Designing a nanobody against a putative FAD-linked oxidoreductase

How can a binder cover a surface that is partly oily and partly charged? This site on a putative bacterial FAD-linked oxidoreductase mixes leucines and a phenylalanine with arginines, aspartates and exposed backbone, spread over helices, strands and loops. Burying nonpolar groups is generally favorable, while burying polar ones is costly unless they find partners.

The target sequence is: MQDRSLVSSLQTAVGRENVLTKKEDLICYSYDPTPNHHLPEAVVIPGNSDEVTQVMRLAYAAGVPVTPRGAGTNISGSSIPVQGGLVLAMHRFDRIIEIDTANLCAVVEAGVITAEFQSRVEALGLFYPPDPQALNMSTLGGNVATNAGGPRGFKYGVTRDYVLGFKMVLPDGRILTVGGKTVKNVTGYDLTKLFVGSEGTLGVFTELTLRLIPLPESKRTMLAVFDDILAAARSVSAVIAAKIIPTTLEYMDQEAMRLIESENA

The starting nanobody is: QVKLEESGGGLVQAGRSLRLSCAASEHLLSFLAMGWFRQAPGKERESVAVIDMSNGGTSYADSVKGRFTISRDNAKKTLYLQMNSLKPEDTAVYYCAALSEGYTEFNSWGQGTQVTVSS

Predicted complex (target, then binder):
Amino acid sequence: MQDRSLVSSLQTAVGRENVLTKKEDLICYSYDPTPNHHLPEAVVIPGNSDEVTQVMRLAYAAGVPVTPRGAGTNISGSSIPVQGGLVLAMHRFDRIIEIDTANLCAVVEAGVITAEFQSRVEALGLFYPPDPQALNMSTLGGNVATNAGGPRGFKYGVTRDYVLGFKMVLPDGRILTVGGKTVKNVTGYDLTKLFVGSEGTLGVFTELTLRLIPLPESKRTMLAVFDDILAAARSVSAVIAAKIIPTTLEYMDQEAMRLIESENA
Amino acid sequence: QVKLEESGGGLVQAGRSLRLSCAASEHLLSFLAMGWFRQAPGKERESVAVIDMSNGGTSYADSVKGRFTISRDNAKKTLYLQMNSLKPEDTAVYYCAALSEGYTEFNSWGQGTQVTVSS
Repeated sequence: MQDRSLVSSLQTAVGRENVLTKKEDLICYSYDPTPNHHLPEAVVIPGNSDEVTQVMRLAYAAGVPVTPRGAGTNISGSSIPVQGGLVLAMHRFDRIIEIDTANLCAVVEAGVITAEFQSRVEALGLFYPPDPQALNMSTLGGNVATNAGGPRGFKYGVTRDYVLGFKMVLPDGRILTVGGKTVKNVTGYDLTKLFVGSEGTLGVFTELTLRLIPLPESKRTMLAVFDDILAAARSVSAVIAAKIIPTTLEYMDQEAMRLIESENA
Repeated sequence: QVKLEESGGGLVQAGRSLRLSCAASEHLLSFLAMGWFRQAPGKERESVAVIDMSNGGTSYADSVKGRFTISRDNAKKTLYLQMNSLKPEDTAVYYCAALSEGYTEFNSWGQGTQVTVSS
């Protein structure tokens, strides 16, 4: 049985339709690939930061743990409540607030779907490289909470490398703001590194400031053939010296390919 | 004006442990977060660990996970860093820092305490 006083207060904070208490609804938010399957007391669906703040304060006063969850995002089993608690579904935090093409950054709400964000910035000639998994519809906030990497990590780095700042609601309802578009690499950048990958232990991300890079041109694959292994090794240094940063670099047969650095035609 | 004062540094053999302390002039719950940073000679300052003052949630740099533990004693207004299985790479000046409401970066810093790990 849910605590009716807490549920009523949550309904006042976020609206009755945004507090789920029926068992069939709660089961949808209890699924977890680990063996720890626990039903939450309620699922709360806030629409803005003020509502998140109110929910967090209510849960804090009641001593009830809060687990944030994005649409299609799996939160690490290390943050699953032992018994009961609230699930905070962040899918209404779905706005791309700003894409700043001049400064190569974007400000987004934490519930934005990563693939959707990537499509939006690519349409503008920009690129958000972190790609945590091709099979999941993950959110930007979930990717930041887990420091998701994925297959592009070698060339482009992981999620942590692309977080310039964030807003977070702490368990007691206070708002923590770190970094942003204009904050540079003194202590601000270092702070984002610690909060990225916290898996929800420090608070709930509501807004992110993300770094973008220019969209790469089409990929080209070349075969280069060398007479000996020393020549092959020297070619790696030459590629890097020519400022060509490959997505992948493999040792290949020493057969010739005539494709070379583009600007010497 | 917030004052933070580190202690507990020194010379220690690799594989051993050391505990750093940070005494604060204010109750720890007045801060949003507190943390430990370190700076090795010729390197940029880097974050080591952070603790959320509201519920005690913690986060660690990958290089220290499983070896270092941040903790606090609210009654003593003291933040701790327990450093186990120390490595020569952990040699640095260690700084305690606090983040107050209204700031976007750690705004209060101690003077630092030297930790030297010999092989």

All structures and binding effects here are computed predictions, not measurements, and may be mistaken. Residues are numbered sequentially along each chain, not by an antibody scheme. Each variant carries one mutation in the binder and is compared with the incumbent, the best design so far.

1. Problem: What does E105Q do in CDR3? Solution: It is expected to hurt binding, so the starting design stays. E105 hydrogen-bonds to target T187, whereas the glutamine variant cannot be placed reliably on the target. Glutamine has a similar shape but no charge, which suggests that the carboxylate matters here.

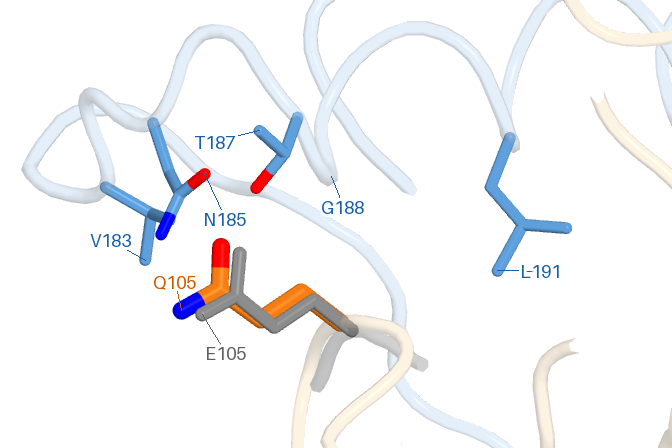
E105Q beside target N185, T187 and L191, with the old side chain gray, the new one orange and target residues blue. The close-ups each come from a single predicted structure, whose polar contacts are dashed; only those that persist from model to model count as bonds in the text.

2. Problem: How does N55D in CDR2 fare? Solution: This mutation is expected to hurt badly and is dropped. N55 rests against target P171, and with aspartate the model finds no dependable binding position. Trading an amide that can donate hydrogen bonds for a negative charge may be costly beside a nonpolar proline ring.

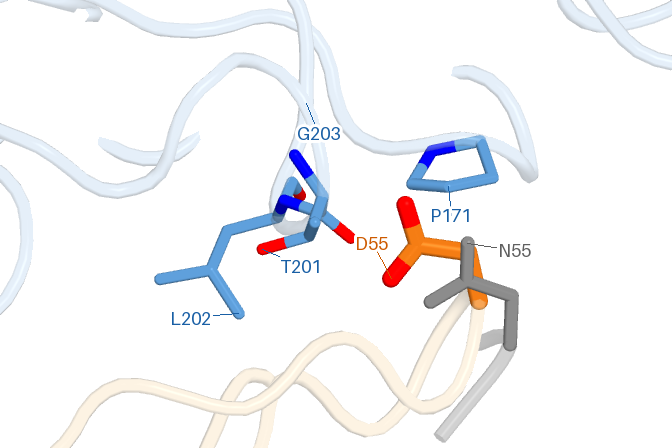
N55D laid onto the earlier design's pose, near target P171, T201 and L202.

3. Problem: What follows from G57S, also in CDR2? Solution: Binding is expected to suffer, and glycine stays. G57 only grazes target T201 and L202, and the serine variant's placement is uncertain. Such light contact explains little, though the loop may need glycine's backbone freedom or its lack of a side chain.

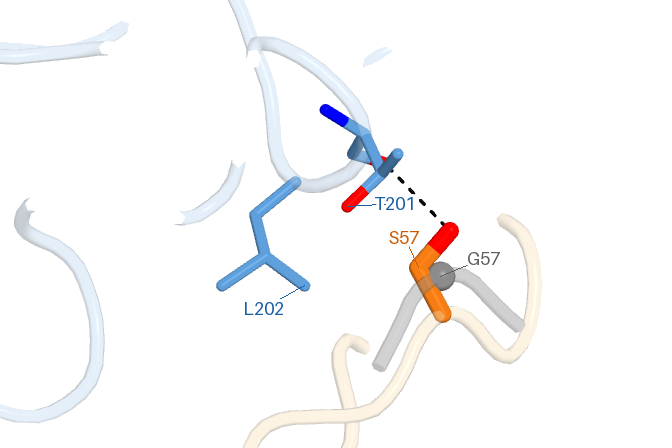
G57S near target T201 and L202.

4. Problem: What happens with S54Y in CDR2? Solution: Tyrosine is expected to hurt a great deal and is not kept. S54 makes a backbone hydrogen bond to target Y60 and lies against target P171 and D172. The variant yields no trustworthy complex, perhaps because an aromatic ring is too large to sit against this target loop.

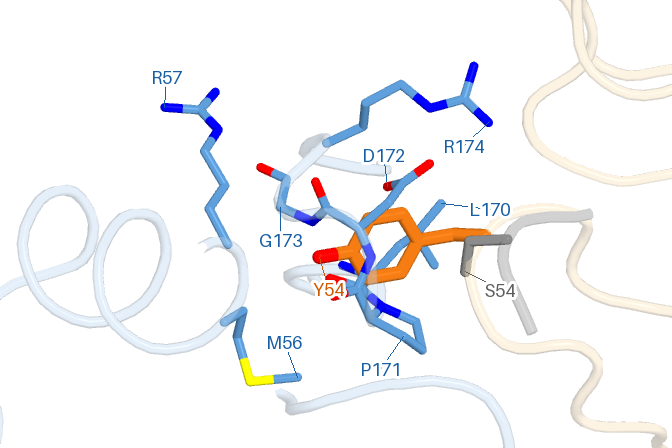
S54Y laid onto the earlier design's pose, near target P171, D172 and R174.

5. Problem: What is the effect of F106I in CDR3? Solution: It is expected to help, and this variant becomes the incumbent. F106 contacts target L191, while isoleucine contacts both L191 and target T187. A branched aliphatic chain may fit this spot more closely than a flat ring. The predicted gain comes despite the loss of a backbone hydrogen bond from framework S47 to target D190.

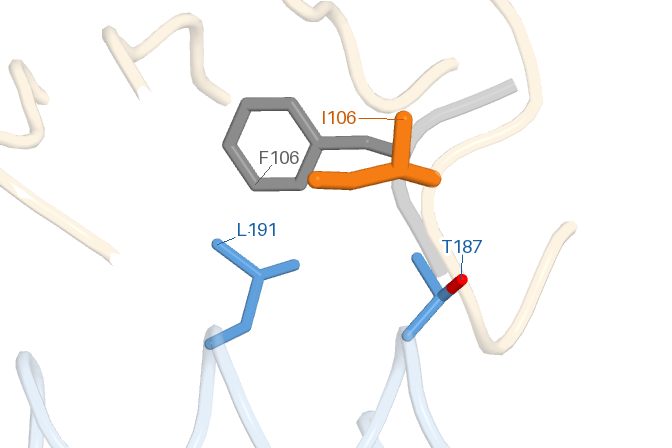
F106I beside target T187 and L191.

6. Problem: How does T104W in CDR3 compare with the incumbent? Solution: It is expected to hurt severely, so threonine remains. T104 sits against target T177 and forms a backbone-to-backbone hydrogen bond with target G179. With tryptophan, the binding geometry is unresolved. The two chains run close together here, and the bulky indole may force them apart.

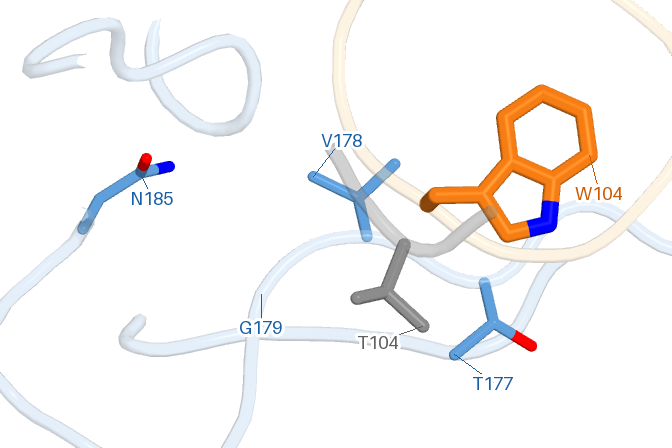
T104W near target T177, V178 and G179.

7. Problem: What does S54N do in CDR2? Solution: The mutation is expected to hurt greatly and is discarded. Serine's backbone bond to target Y60 and its contacts with target P171 and D172 give way to a complex that cannot be modelled with confidence. Asparagine is polar and much smaller than tyrosine, so even modest extra bulk seems unwelcome.

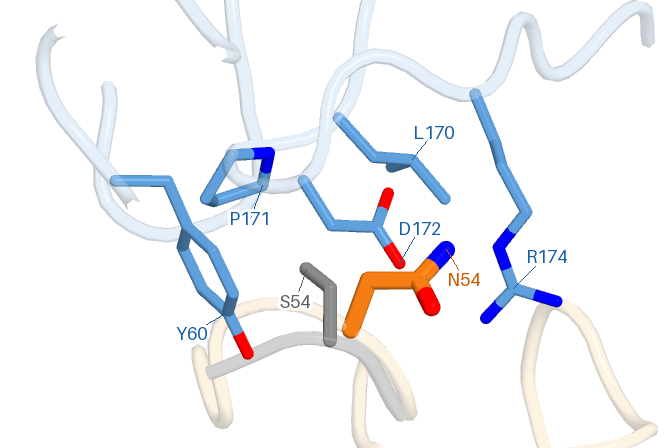
S54N laid onto the earlier design's pose, near target Y60, P171 and D172.

8. Problem: What comes of L99R in CDR3? Solution: Arginine is expected to do binding serious harm, and the incumbent stands. L99 nestles against target L176 and L191, whereas the variant has no reliable docked position. A long, charged side chain between these leucines would probably shed water without finding a compensating partner.

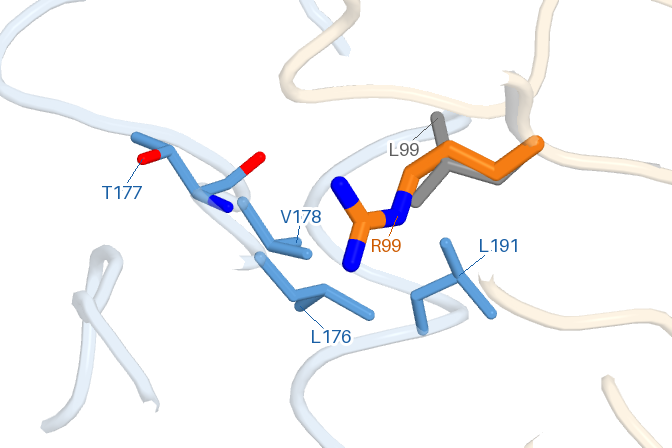
L99R laid onto the earlier design's pose, near target L176, V178 and L191.

9. Problem: What about S54A in CDR2? Solution: It is expected to hurt, though less than the other mutations here, and serine stays. Alanine preserves the backbone hydrogen bond to target Y60 and the contacts with target P171 and D172, so the contacts do not explain the decline. Taken together, the variants suggest that small size keeps the binder seated and that serine's hydroxyl adds something further.

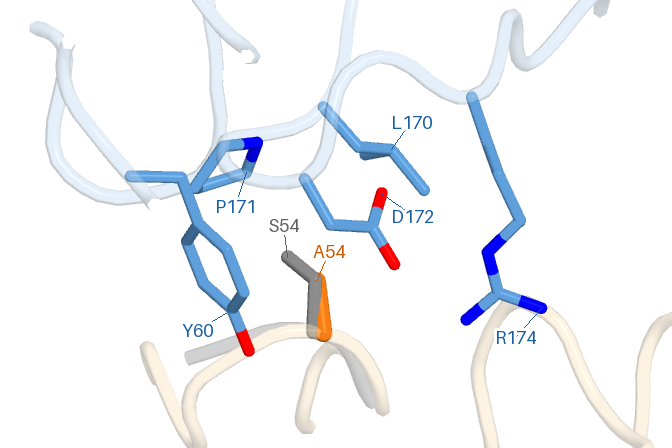
S54A beside target Y60, P171 and D172.

10. Problem: How does T104F in CDR3 turn out? Solution: Phenylalanine is expected to hurt heavily and is set aside. Threonine touches target T177 and pairs its backbone with target G179, but the variant's position on the target is in doubt. Both aromatic replacements fare poorly, which may reflect limited room or a need for threonine's branched, hydroxyl-bearing side chain.

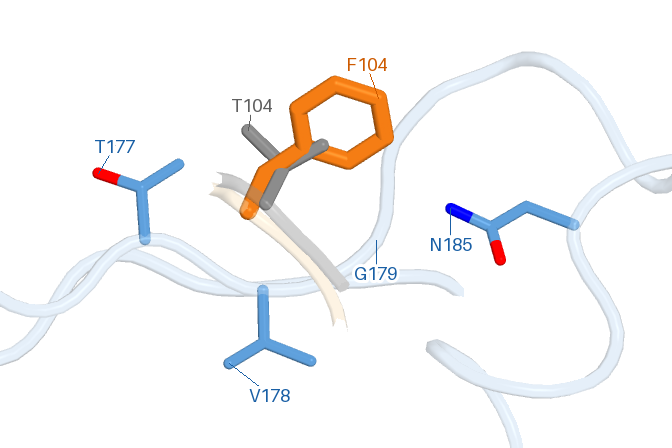
T104F laid onto the earlier design's pose, near target T177, V178 and G179.

11. Problem: What is the result of E105L in CDR3? Solution: It is expected to hurt sharply, so glutamate is retained. In the incumbent, E105 hydrogen-bonds to target N185 and lies against N185 and target T187. The leucine variant gives no credible arrangement. Leucine removes both charge and side-chain hydrogen bonding, which may be why it costs more than glutamine did on the starting design.

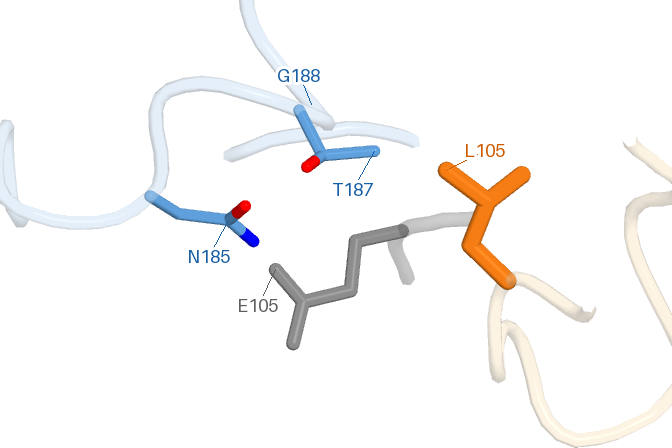
E105L laid onto the earlier design's pose, near target N185, T187 and G188.

12. Problem: What does F31W do in CDR1? Solution: The change is expected to hurt considerably and is not carried forward. F31 hydrogen-bonds to target R174 through its backbone, and the tryptophan variant cannot be positioned with any certainty. Tryptophan could offer the same backbone bond, so the contacts leave this result unexplained. The larger ring might disturb the shape of the loop.

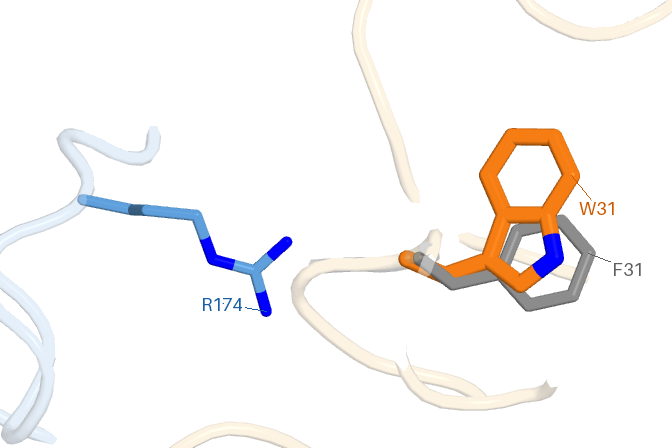
F31W laid onto the earlier design's pose, near target R174.

13. Problem: How does A33V in CDR1 fare? Solution: It is expected to help greatly, and the variant becomes the incumbent. Alanine just brushes target L176, while valine brushes both L176 and target F195. Framework S47 also regains its backbone hydrogen bond to target D190. These changes look small for so large an effect, but valine's extra methyl groups may fill a nonpolar gap or steady the loop.

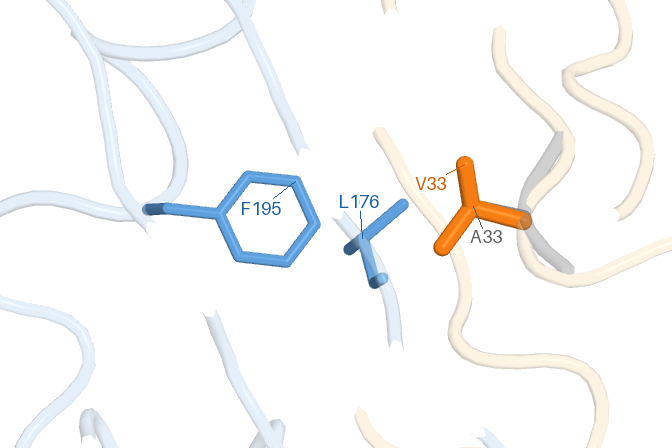
A33V beside target L176 and F195.

14. Problem: What follows from S30L in CDR1? Solution: Leucine is expected to hurt, and the incumbent is unchanged. Both side chains only skim target R174, so the added hydrocarbon gains no real packing. Elsewhere, binder I106 loses contact with target T187. That could signal a small shift of the whole binder, although the cause of the decline is unclear.

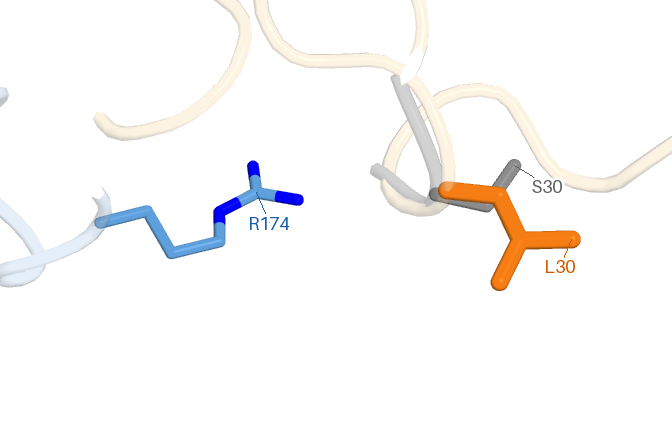
S30L near target R174.

15. Problem: What is the effect of D52V in CDR2? Solution: Valine is expected to help, and this variant takes over as the incumbent. D52 makes only glancing contact with target L170, P171 and L202, whereas valine fits against target L170, F195 and L202. Replacing a carboxylate with hydrocarbon probably suits these oily neighbors. Binder V33 now presses on target L176 and F195, and binder S30 gains a backbone hydrogen bond to target R174. In exchange, binder S47 loses its packing against target D190, E105 its hydrogen bond to target N185, and I106 its contact with target T187.

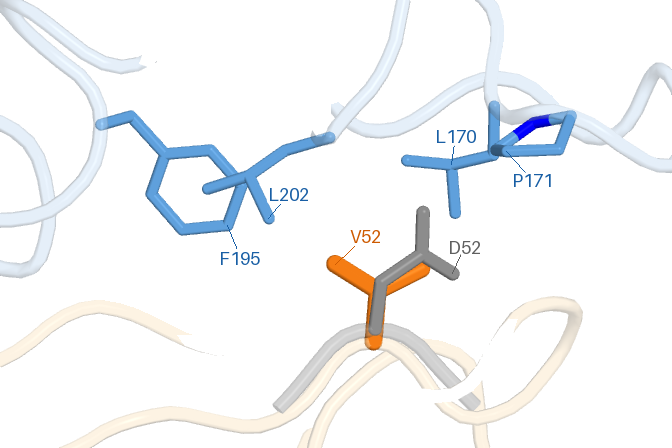
D52V among target L170, P171, F195 and L202.

16. Problem: What happens with V52I in CDR2? Solution: It is expected to make essentially no difference, so valine stays. Isoleucine meets the same target residues, L170, F195 and L202, suggesting that either branched side chain serves. Elsewhere, binder S30 loses its backbone bond to target R174, framework F37 its contact with target L191, and N55 its hydrogen bond to the backbone of target T201, with no evident net cost.

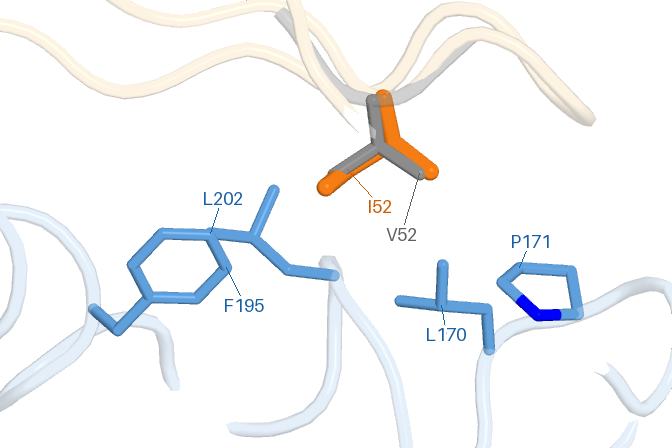
V52I among target L170, P171, F195 and L202.

The best design overall carries F106I, A33V and D52V. It is predicted to bind far better than the starting nanobody, and its interface is modelled with confidence.

Its sequence is: QVKLEESGGGLVQAGRSLRLSCAASEHLLSFLVMGWFRQAPGKERESVAVIVMSNGGTSYADSVKGRFTISRDNAKKTLYLQMNSLKPEDTAVYYCAALSEGYTEINSWGQGTQVTVSS

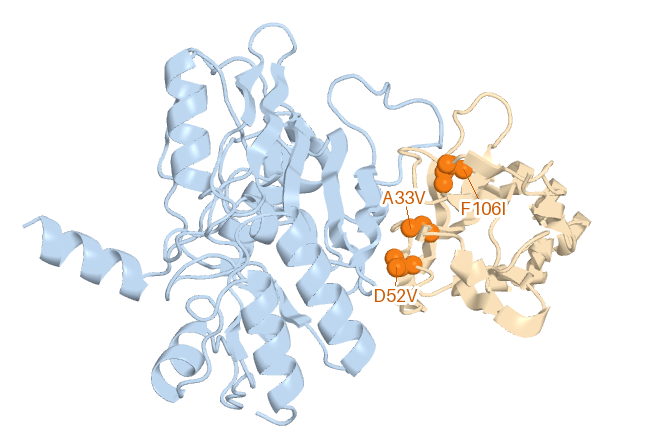
The whole final complex, with the target pale blue, the binder pale orange and the side chains that differ from the start as orange spheres.

What does this target want from a binder? The predictions favor aliphatic side chains over its nonpolar patch. Valine at binder position 33 meets target L176 and F195, and valine or isoleucine at 52 meets target L170, F195 and L202. Leucine at 99 covers target L176, and isoleucine at 106 covers target L191. Binder L32, F37 and V50 extend this nonpolar surface, though none is varied here.

Around the patch, the predictions favor keeping the existing hydrogen bonds. The backbone of binder residues 29 to 31 engages target R174, the backbone of S54 engages target Y60, and N55 and S59 reach the target backbone at T201 and L194. Serine is preferred at binder positions 30 and 54, phenylalanine at 31, asparagine at 55, glycine at 57 and threonine at 104. Glutamate is preferred at 105, although its hydrogen bonds are absent from the final model.

The predictions argue against aspartate at 52 or 55 and arginine at 99, where the target neighbors are largely nonpolar. They also disfavor larger side chains at 30, 31, 54, 57 and 104, and removal of the charge at 105. Added hydrocarbon is expected to help where it meets the target's nonpolar patch, but not at the polar rim.